# Shaping an antibody against an aphid THAP domain protein

The target is a THAP-type domain-containing protein from the aphid Macrosiphum euphorbiae: MPSNNCAVIGCDTKYTDKHIIRHRFPKDEETCGVWVQKSGNNNLLNKSPLQIFNYYIICEKHFDASCSTPGFKKLIRGSIPTLNLPGYSSGYSLAKKKKSN

The starting binder is an antibody Fv, with heavy and light variable domains: VH: QVQLVQSGAEVKKPGSSVKVSCKASGGSISRHYTSWVRQAPGQGLEWMGGIVPKYDILNYAQKFQGRVTITADESTSTAYMELSSLRSEDTAVYYCARSPRLRYGREFFDIWGQGTMVTVSS VL: DIQMTQSPSTLSASVGDRVTITCRASQSISNLLAWYQQKPGKAPKLLIYKASTLQSGVPSRFSGSGSGTEFTLTISSLQPDDFATYYCQQEGRIGLTFGGGTKVEIK

Modelled complex:
């Protein structure tokens, strides 16, 4: 049974926020690893993708609107969290990511 | 076989900056964790930071936060490390190293560049 | 950060000796530990990952064991090619750290 608490470090989503959409981690090893990295959550470092899928979520506030299909509460396959994440270092260019829009 | 080929040795003055390149020949860096590791003469290995370009993953060791900048150009399969405000204690060999395709909890480096000697002297 | 304490710092041994190097983590890292060999003037070479999995092309005289906080690298019968410095590394995502190294020298 997954936790209602968001795995992203610093997220203020409360377990009582019943209207917020919560997404399970993907089972795919690579994409799961991306979500773990983006979460900044050291508690996930020694868990398998299946353990993380079964017990942890990231709430919708961390995904760009383009990651969701219109009218559905599901993420597009391969979506990764990009919003309201614990610290980025200032050295990485984001310009390449915006070309895909 | 993938090889990591680094730029040549550099001699720098204190207070200046250095930018070292690391080109992945025969492969891509887009989905791999590429790290920078330095080694001062006679000393051990020290991780500085790493990047996974496709996913905008960028991590720095706390010791280097504010002085190191790691970037990548996916079109040329090249990672870069720039270290600013150089001091004599930054004299070291700087390695780039690559992990297998990204997997949580498995940041080990199976491919290493040849190293770039950076000497900081007045 | 997880501190990695490696011992001994220097080890003198003869060809044919069994060599054991230890690495201790400041907190449990499960099996997320790698071992590297480095010769003078060369980049490190991966020997072992996930504490005990031998990297392709590494001779079977090398083995790793341990989990949690205590780990060992063993060379069952030291060969001339094995005189080098060895490093452990915890495989975590953030704050990757290496042990201080163990130099294996000719006795």
């Amino acid at each position: 049974m997954p936790s209602n608490n968001c795995a992203v470090i610093g997220c203020d989503t409360k377990y009582t926020d019943k209207h917020i959409i919560r997404h399970r981690f993907p089972k795919d090893e690579e994409t799961c690893g991306v979500w773990v990295q983006k979460s900044g959550n050291n508690n996930l470092l020694n868990k398998s993708p299946l353990q993380i899928f079964n017990y942890y979520i990231i709430c919708e506030k961390h995904f760009d609107a383009s990651c969701s299909t219109p009218g559905f509460k599901k993420l597009i396959r391969g979506s990764i969290p990009t919003l309201n994440l614990p610290g980025y270092s200032s050295g990485y260019s984001l310009a390449k990511k915006k070309k895909s829009n | 076989q993938v090889q990591l080929v680094q730029s040549g040795a550099e001699v720098k003055k204190p207070g200046s900056s250095v930018k070292v390149s690391c080109k992945a020949s025969g492969g891509s860096i887009s989905r791999h964790y590429t790290s920078w590791v330095r080694q001062a003469p006679g000393q051990g290995l020290e991780w500085m930071g790493g990047i996974v370009p496709k996913y905008d993953i960028l991590n720095y060791a706390q010791k280097f936060q504010g002085r190191v900048t790691i970037t990548a150009d996916e079109s040329t399969s090249t990672a870069y490390m720039e270290l600013s405000s150089l001091r004599s204690e930054d004299t070291a060999v700087y390695y780039c190293a690559r992990s297998p395709r990204l997997r949580y909890g498995r940041e080990f480096f199976d491919i290493w560049g040849q190293g770039t000697m950076v000497t900081v002297s007045s | 950060d997880i501190q990695m304490t490696q011992s001994p710092s220097t080890l003198s041994a003869s060809v044919g000796d069994r060599v054991t190097i230890t690495c201790r983590a400041s907190q449990s890292i499960s099996n997320l530990l790698a071992w590297y060999q480095q010769k003078p003037g060369k980049a490190p070479k991966l020997l072992i990952y996930k504490a005990s999995t031998l990297q392709s092309g590494v001779p079977s005289r090398f083995s790793g064991s341990g989990s949690g906080t205590e780990f060992t690298l063993t060379i069952s019968s030291l060969q001339p090619d094995d005189f080098a410095t060895y490093y452990c590394q915890q495989e975590g995502r953030i704050g990757l750290t290496f042990g201080g190294g163990t130099k294996v020298e000719i006795k």

The site centres on a helical stretch of the target carrying E29, E30, G33, V34, Q37 and K38, together with nearby L45, N46 and K47. At the start, heavy CDR-H2 and CDR-H3 lie against this stretch, while the light chain touches target L45 and N46. Residues are numbered sequentially along each chain, not by an antibody scheme.

Every structure and binding outcome here is a computational prediction, not a measurement. Each step modifies the best design so far and is compared with it.

## The heavy loops and CDR-L3

Step 1 makes heavy Y104P in CDR-H3, and predicted binding is improved. The tyrosine rests against target K47, whereas the proline settles onto G33, V36 and I52. A compact, nonpolar ring probably suits this patch, where glycine leaves room for a close approach, and it may also stiffen the loop. The proline is carried forward.

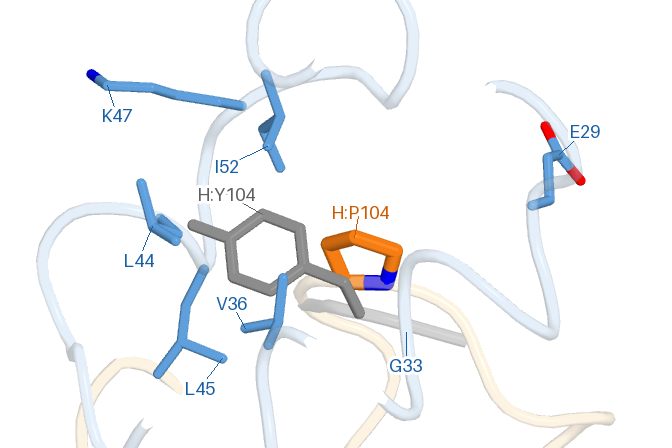
Heavy Y104P near target G33, V36, K47 and I52, with the old side chain gray, the new one orange and target residues blue. Throughout, dashed lines are the polar contacts of just the one model drawn; the discussion ignores those that don't recur across predictions.

Step 2 combines heavy I57V, L102Y and E107D with light G92H, and comes out far behind in the prediction. Beforehand, heavy I57 and L102 cover target G33, V34 and Q37 between them, heavy E107 hydrogen-bonds to Q37, and light G92 grazes N42 and L45. The variant has no reliable placement on the target, so no single substitution can be blamed.

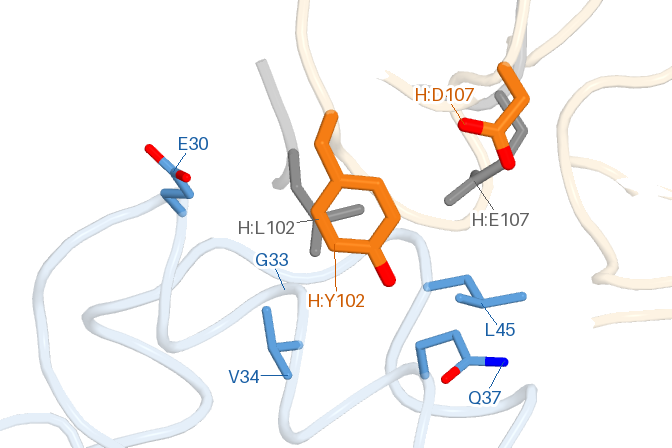
Heavy L102Y and E107D near target G33, V34, Q37 and L45.

With heavy V52I in step 3, predicted binding is essentially unchanged. Neither side chain at this CDR-H2 position makes steady contact with the target. The antibody shifts, and heavy R31 and L102 lose their packing on the helix, though the contacts do not explain why this costs so little. Valine stays.

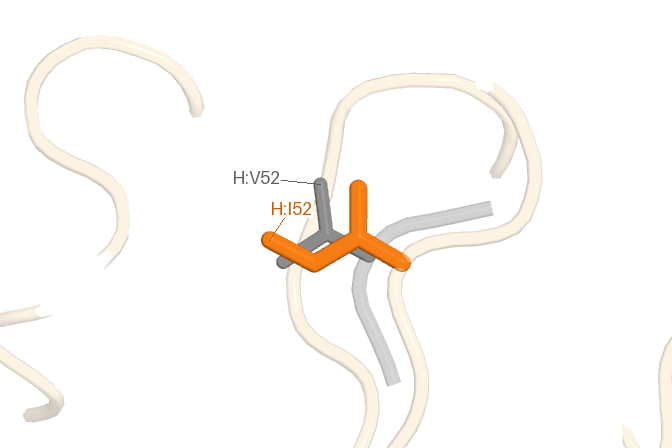
Heavy V52I, with no target residue close enough to be drawn.

Step 4 brings together heavy L58P and G105A with light R93H and I94G, and the modelled interface deteriorates sharply. In the best design so far, heavy L58 only brushes the target, heavy G105 makes a backbone hydrogen bond with target L45, and light R93 and I94 engage N42. No dependable pose emerges afterwards. Altering prolines and glycines may reshape the loops, but the effects cannot be separated.

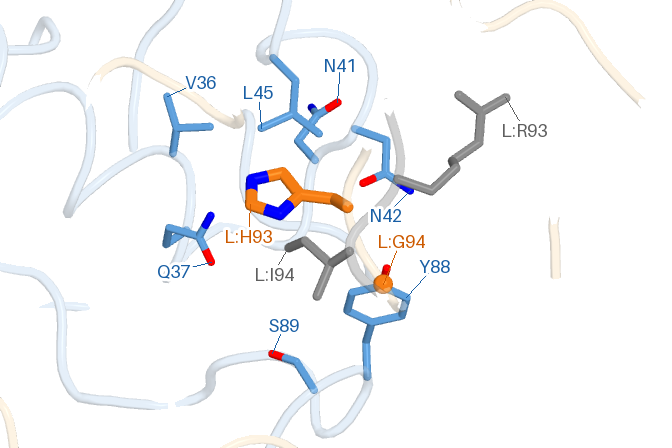
Light R93H and I94G laid onto the earlier design's pose, near target Q37, N42, L45 and Y88.

## Around target L45

Heavy E107M, in step 5, is expected to help. The CDR-H3 glutamate hydrogen-bonds to target Q37, while methionine lies against L45 instead. A flexible, nonpolar chain is a natural neighbour for leucine, and it may also spare the cost of partly burying a charge. Methionine is kept.

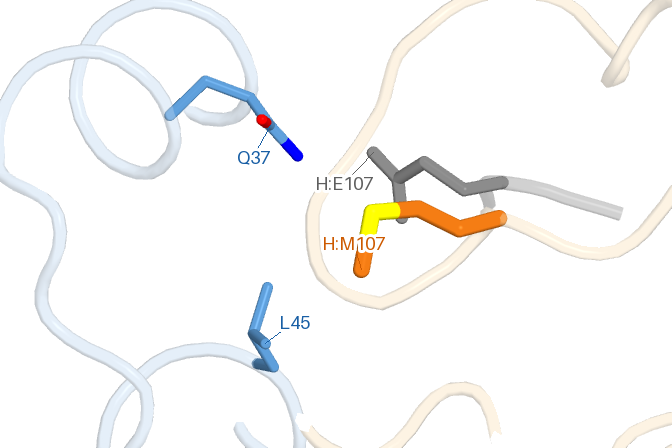
Heavy E107M beside target Q37 and L45.

Step 6 makes the reversion heavy P104Y, and predicted binding is reduced. Proline sits against target C32, G33, V36 and I52, but tyrosine lies over K47, S48 and P49. The pose moves and heavy G105 loses its backbone bond to L45, although heavy R101 gains a salt bridge to E30. As in step 1, the larger ring seems unable to use the patch that proline occupies.

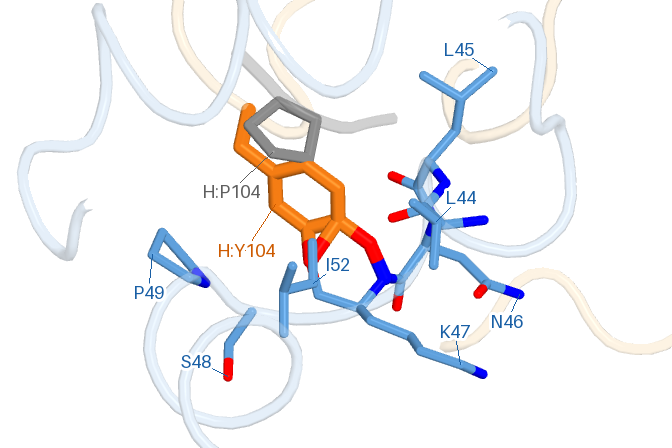
Heavy P104Y near target K47, S48, P49 and I52.

In step 7, light G92N comes out behind in the prediction. Like the glycine in this CDR-L3 position, asparagine only skims target N42 and L45, now also brushing N46. The antibody shifts, gaining contacts with Y88, K99 and E30 but losing nonpolar packing on V34, V36 and I80. Glycine may allow a loop shape that seats the heavy chain well, and it remains.

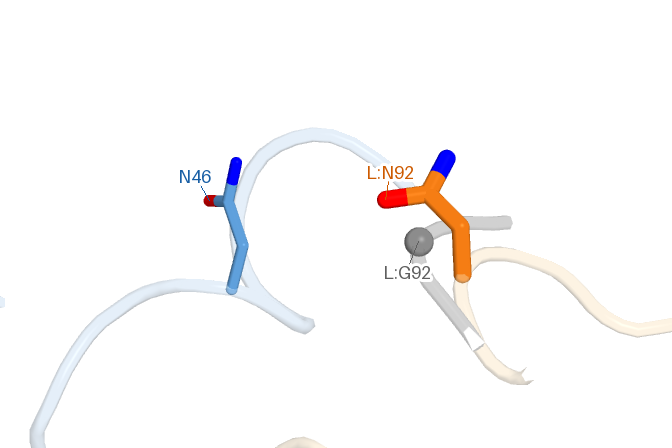
Light G92N beside target N46.

Heavy G105T, step 8, is expected to hurt. Threonine packs against target L45 and N46, but glycine's backbone-to-backbone hydrogen bond with L45 disappears. The likely explanation is that a branched side chain prevents the close main-chain approach that the bond needs.

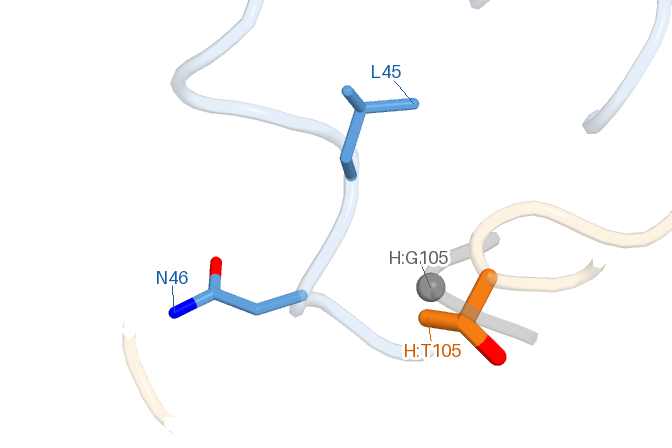
Heavy G105T beside target L45 and N46.

## The heavy chain along the target helix

Step 9 pairs heavy Y55I, D56Q and L58T with light L32V, and predicted binding is greatly reduced. Before the change, heavy Y55 hydrogen-bonds to target E30 and covers V34 and I80, and both it and D56 make backbone hydrogen bonds to K38. Heavy L58 hardly reaches the target, while light L32 rests on L45 and N46. The variant cannot be placed with confidence, perhaps because both chains' footholds change at once.

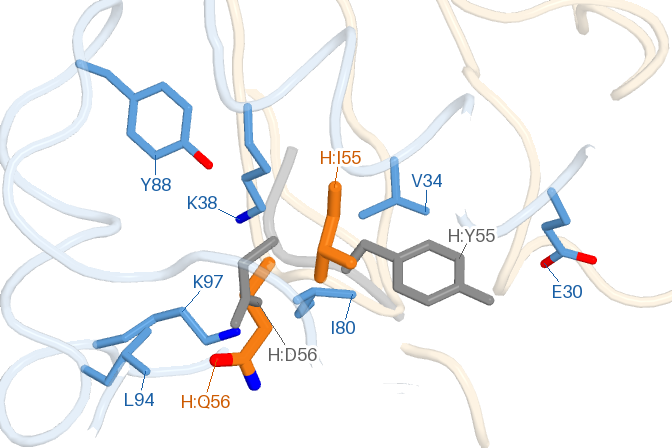
Heavy Y55I and D56Q laid onto the earlier design's pose, near target E30, V34, K38 and I80.

With heavy P104A in step 10, the modelled interface deteriorates. Alanine merely grazes target G33, V36 and their neighbours, giving up proline's packing on C32, G33, V36 and I52. CDR-H2 also loses contacts with V34 and I80, while the heavy R101 salt bridge to E30 appears. Smallness alone seems insufficient: proline probably supplies both the right bulk and a constrained backbone.

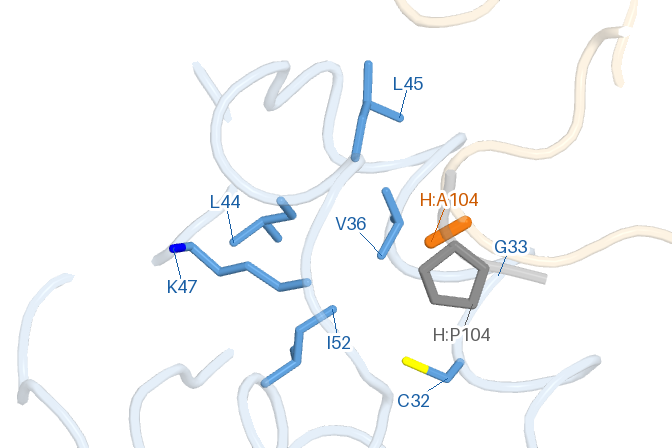
Heavy P104A near target C32, G33, V36 and I52.

Step 11, heavy L58M, leaves predicted binding about the same. Leucine brushes target Y88, whereas methionine reaches A95, and heavy R101 again pairs with E30. Exchanging similar nonpolar chains at the edge of the site appears to matter little, so leucine is retained.

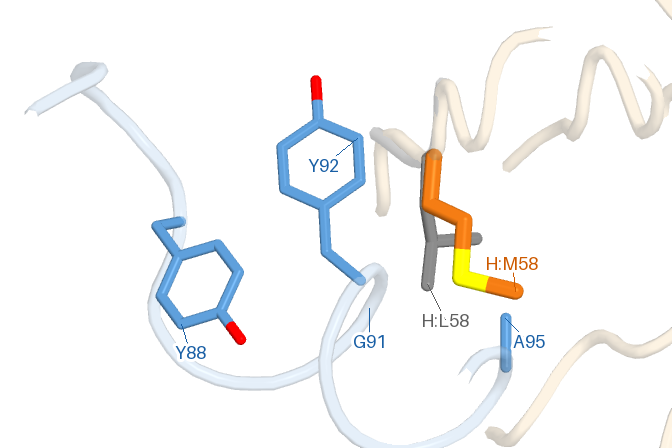
Heavy L58M near target Y88 and A95.

Step 12 joins heavy Y55L, I57N and L102Y with light R93L, and comes out level in the prediction. Heavy L55 still covers target E30 and V34 but loses tyrosine's hydrogen bonds. Heavy N57 and Y102 add hydrogen bonds to Q37, and Y102 also bonds to the G33 backbone. Light L93 trades arginine's contact with N42 for a surface that includes V36, G40 and L45.

The pose shifts, bringing new bonds to target K38 but costing the heavy G105 bond to L45 and the P104 contact with I52. Gains and losses plausibly cancel, and none of these substitutions is adopted.

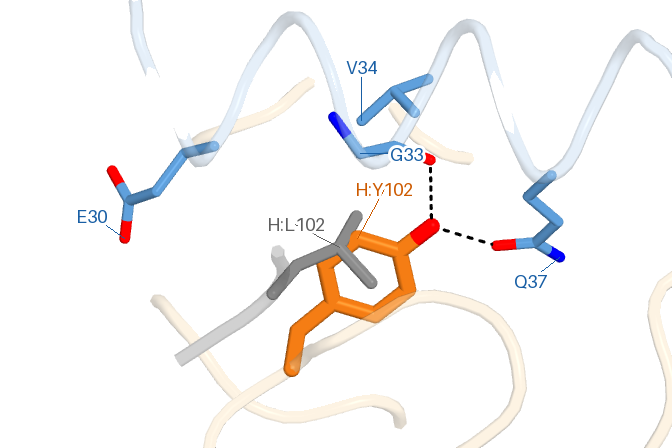
Heavy L102Y beside target E30, G33, V34 and Q37.

## CDR-L3 and target N42

Light I94H in step 13 reduces predicted binding. With isoleucine, this position makes a backbone hydrogen bond to target N42. Histidine leans on Y88 and the bond is lost, suggesting that the ring draws the main chain out of position.

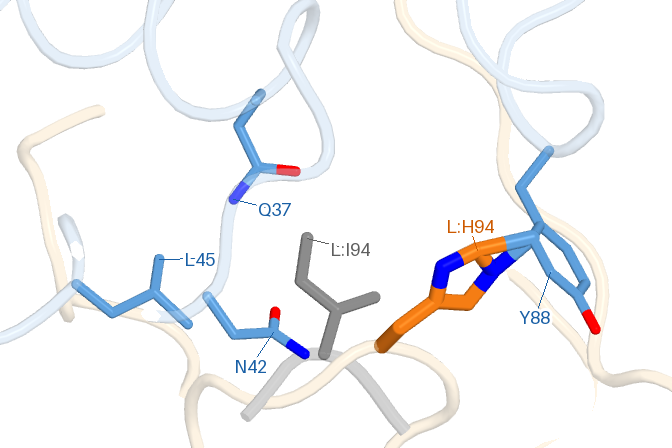
Light I94H near target N42, L45 and Y88.

Step 14 makes light R93S, and the modelled interface improves. Arginine lies against target N42, while serine only just reaches N42 and L45. Neighbouring light I94, however, gains packing on G40. Removing a long, charged side chain may let the loop settle closer, and serine is carried forward.

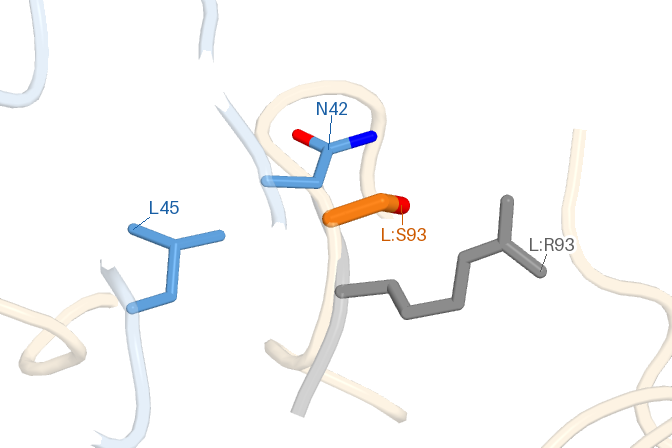
Light R93S beside target N42 and L45.

## CDR-H2 and the light loops

Heavy Y55A, in step 15, is expected to hurt. Alanine keeps the contact with target V34 and the backbone bond to K38, but loses the hydrogen bond to E30 and the packing on E30 and I80. Tyrosine probably earns its place by offering a broad ring and a hydroxyl to a surface that is both nonpolar and acidic. The leucine in step 12 ties only in the company of other substitutions.

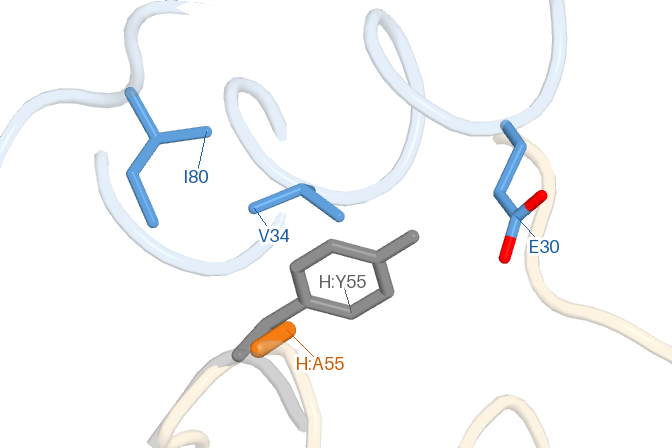
Heavy Y55A near target E30, V34 and I80.

Step 16 combines heavy D56L and L58W with light S30Q and S93Y, and falls far behind in the prediction. Heavy L56 preserves the backbone bond to target K38, and W58 adds K96 to leucine's contact with Y92. Light Q30 turns a touch on N46 into a hydrogen bond, and Y93 presses on N42.

Elsewhere, light I94 loses both target G40 and its bond to N42, and heavy M107 leaves L45. Bulk at light 93 could be displacing the loop, which would agree with step 14, but this combination does not isolate it.

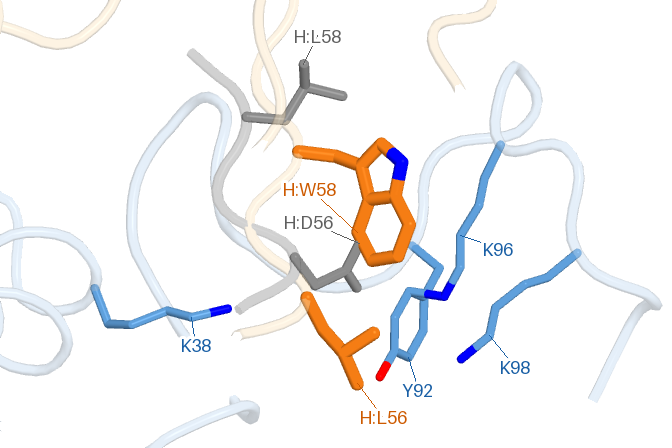
Heavy L58W and D56L near target K38, Y92, K96 and K98.

Step 17 combines heavy R103A with light E91Y, I94L and G95L, and predicted binding is improved. Heavy A103 still touches target E29, and heavy R106 takes over the salt bridge. Light L94 keeps the G40 contact and the backbone bond to N42 while adding packing on L45, which heavy M107 no longer covers. Light S93 gains a hydrogen bond to N42.

Light 91 barely reaches L45 before or after, and light 95 has no steady target contact, so any effect of theirs is probably indirect. The credit belongs to the group, which is kept whole.

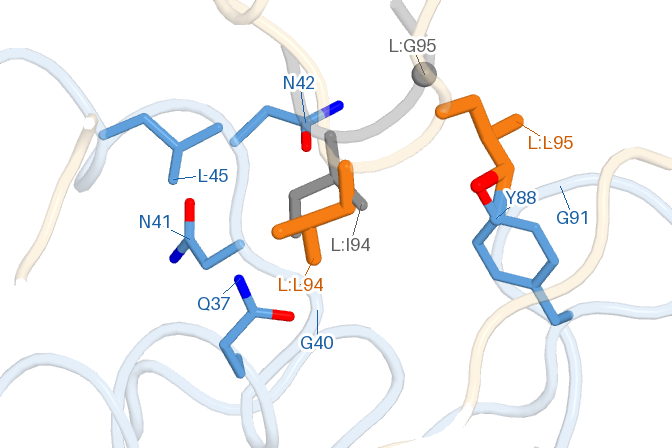
Light I94L and G95L near target G40, N41, N42 and L45.

## The complete interface

The design from step 17 is the best overall, with a confidently modelled interface and predicted binding far better than at the start. It carries heavy R103A, Y104P and E107M, and light E91Y, R93S, I94L and G95L.

Its sequence is: VH: QVQLVQSGAEVKKPGSSVKVSCKASGGSISRHYTSWVRQAPGQGLEWMGGIVPKYDILNYAQKFQGRVTITADESTSTAYMELSSLRSEDTAVYYCARSPRLAPGRMFFDIWGQGTMVTVSS VL: DIQMTQSPSTLSASVGDRVTITCRASQSISNLLAWYQQKPGKAPKLLIYKASTLQSGVPSRFSGSGSGTEFTLTISSLQPDDFATYYCQQYGSLLLTFGGGTKVEIK

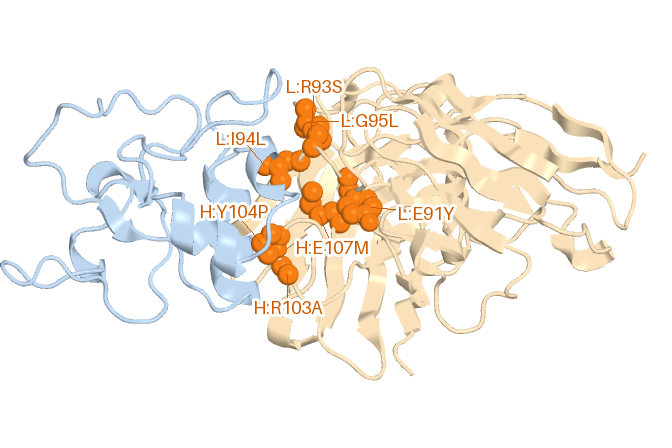
The whole final complex, with the target pale blue, the binder pale orange and side chains that differ from the start as orange spheres.

## What this target wants

The predictions favor a closely fitted CDR-H3. Proline at heavy 104 fills the patch formed by target C32, G33, V36, P49 and I52, and glycine at heavy 105 allows a backbone bond to L45. Methionine is preferred over glutamate at heavy 107, although its L45 contact does not persist.

Along the helix, the favored design places heavy Y55 against target E30 and V34, with nonpolar heavy I57 and L102 also covering V34. Heavy R31, R101 and R106 meet the acidic E29 and E30, though gaining a salt bridge does not by itself ensure a better prediction.

On the light chain, the models favor glycine at 92, a small serine at 93, and an aliphatic residue at 94 whose backbone bonds to target N42. Light L32 and L94 provide nonpolar cover for L45.

The substitutions to avoid, on these predictions, are tyrosine or alanine at heavy 104, threonine at heavy 105, alanine at heavy 55, asparagine at light 92 and histidine at light 94. New contacts at the rim offer little when they come at the expense of close packing on the helix or the backbone bonds to target N42 and L45.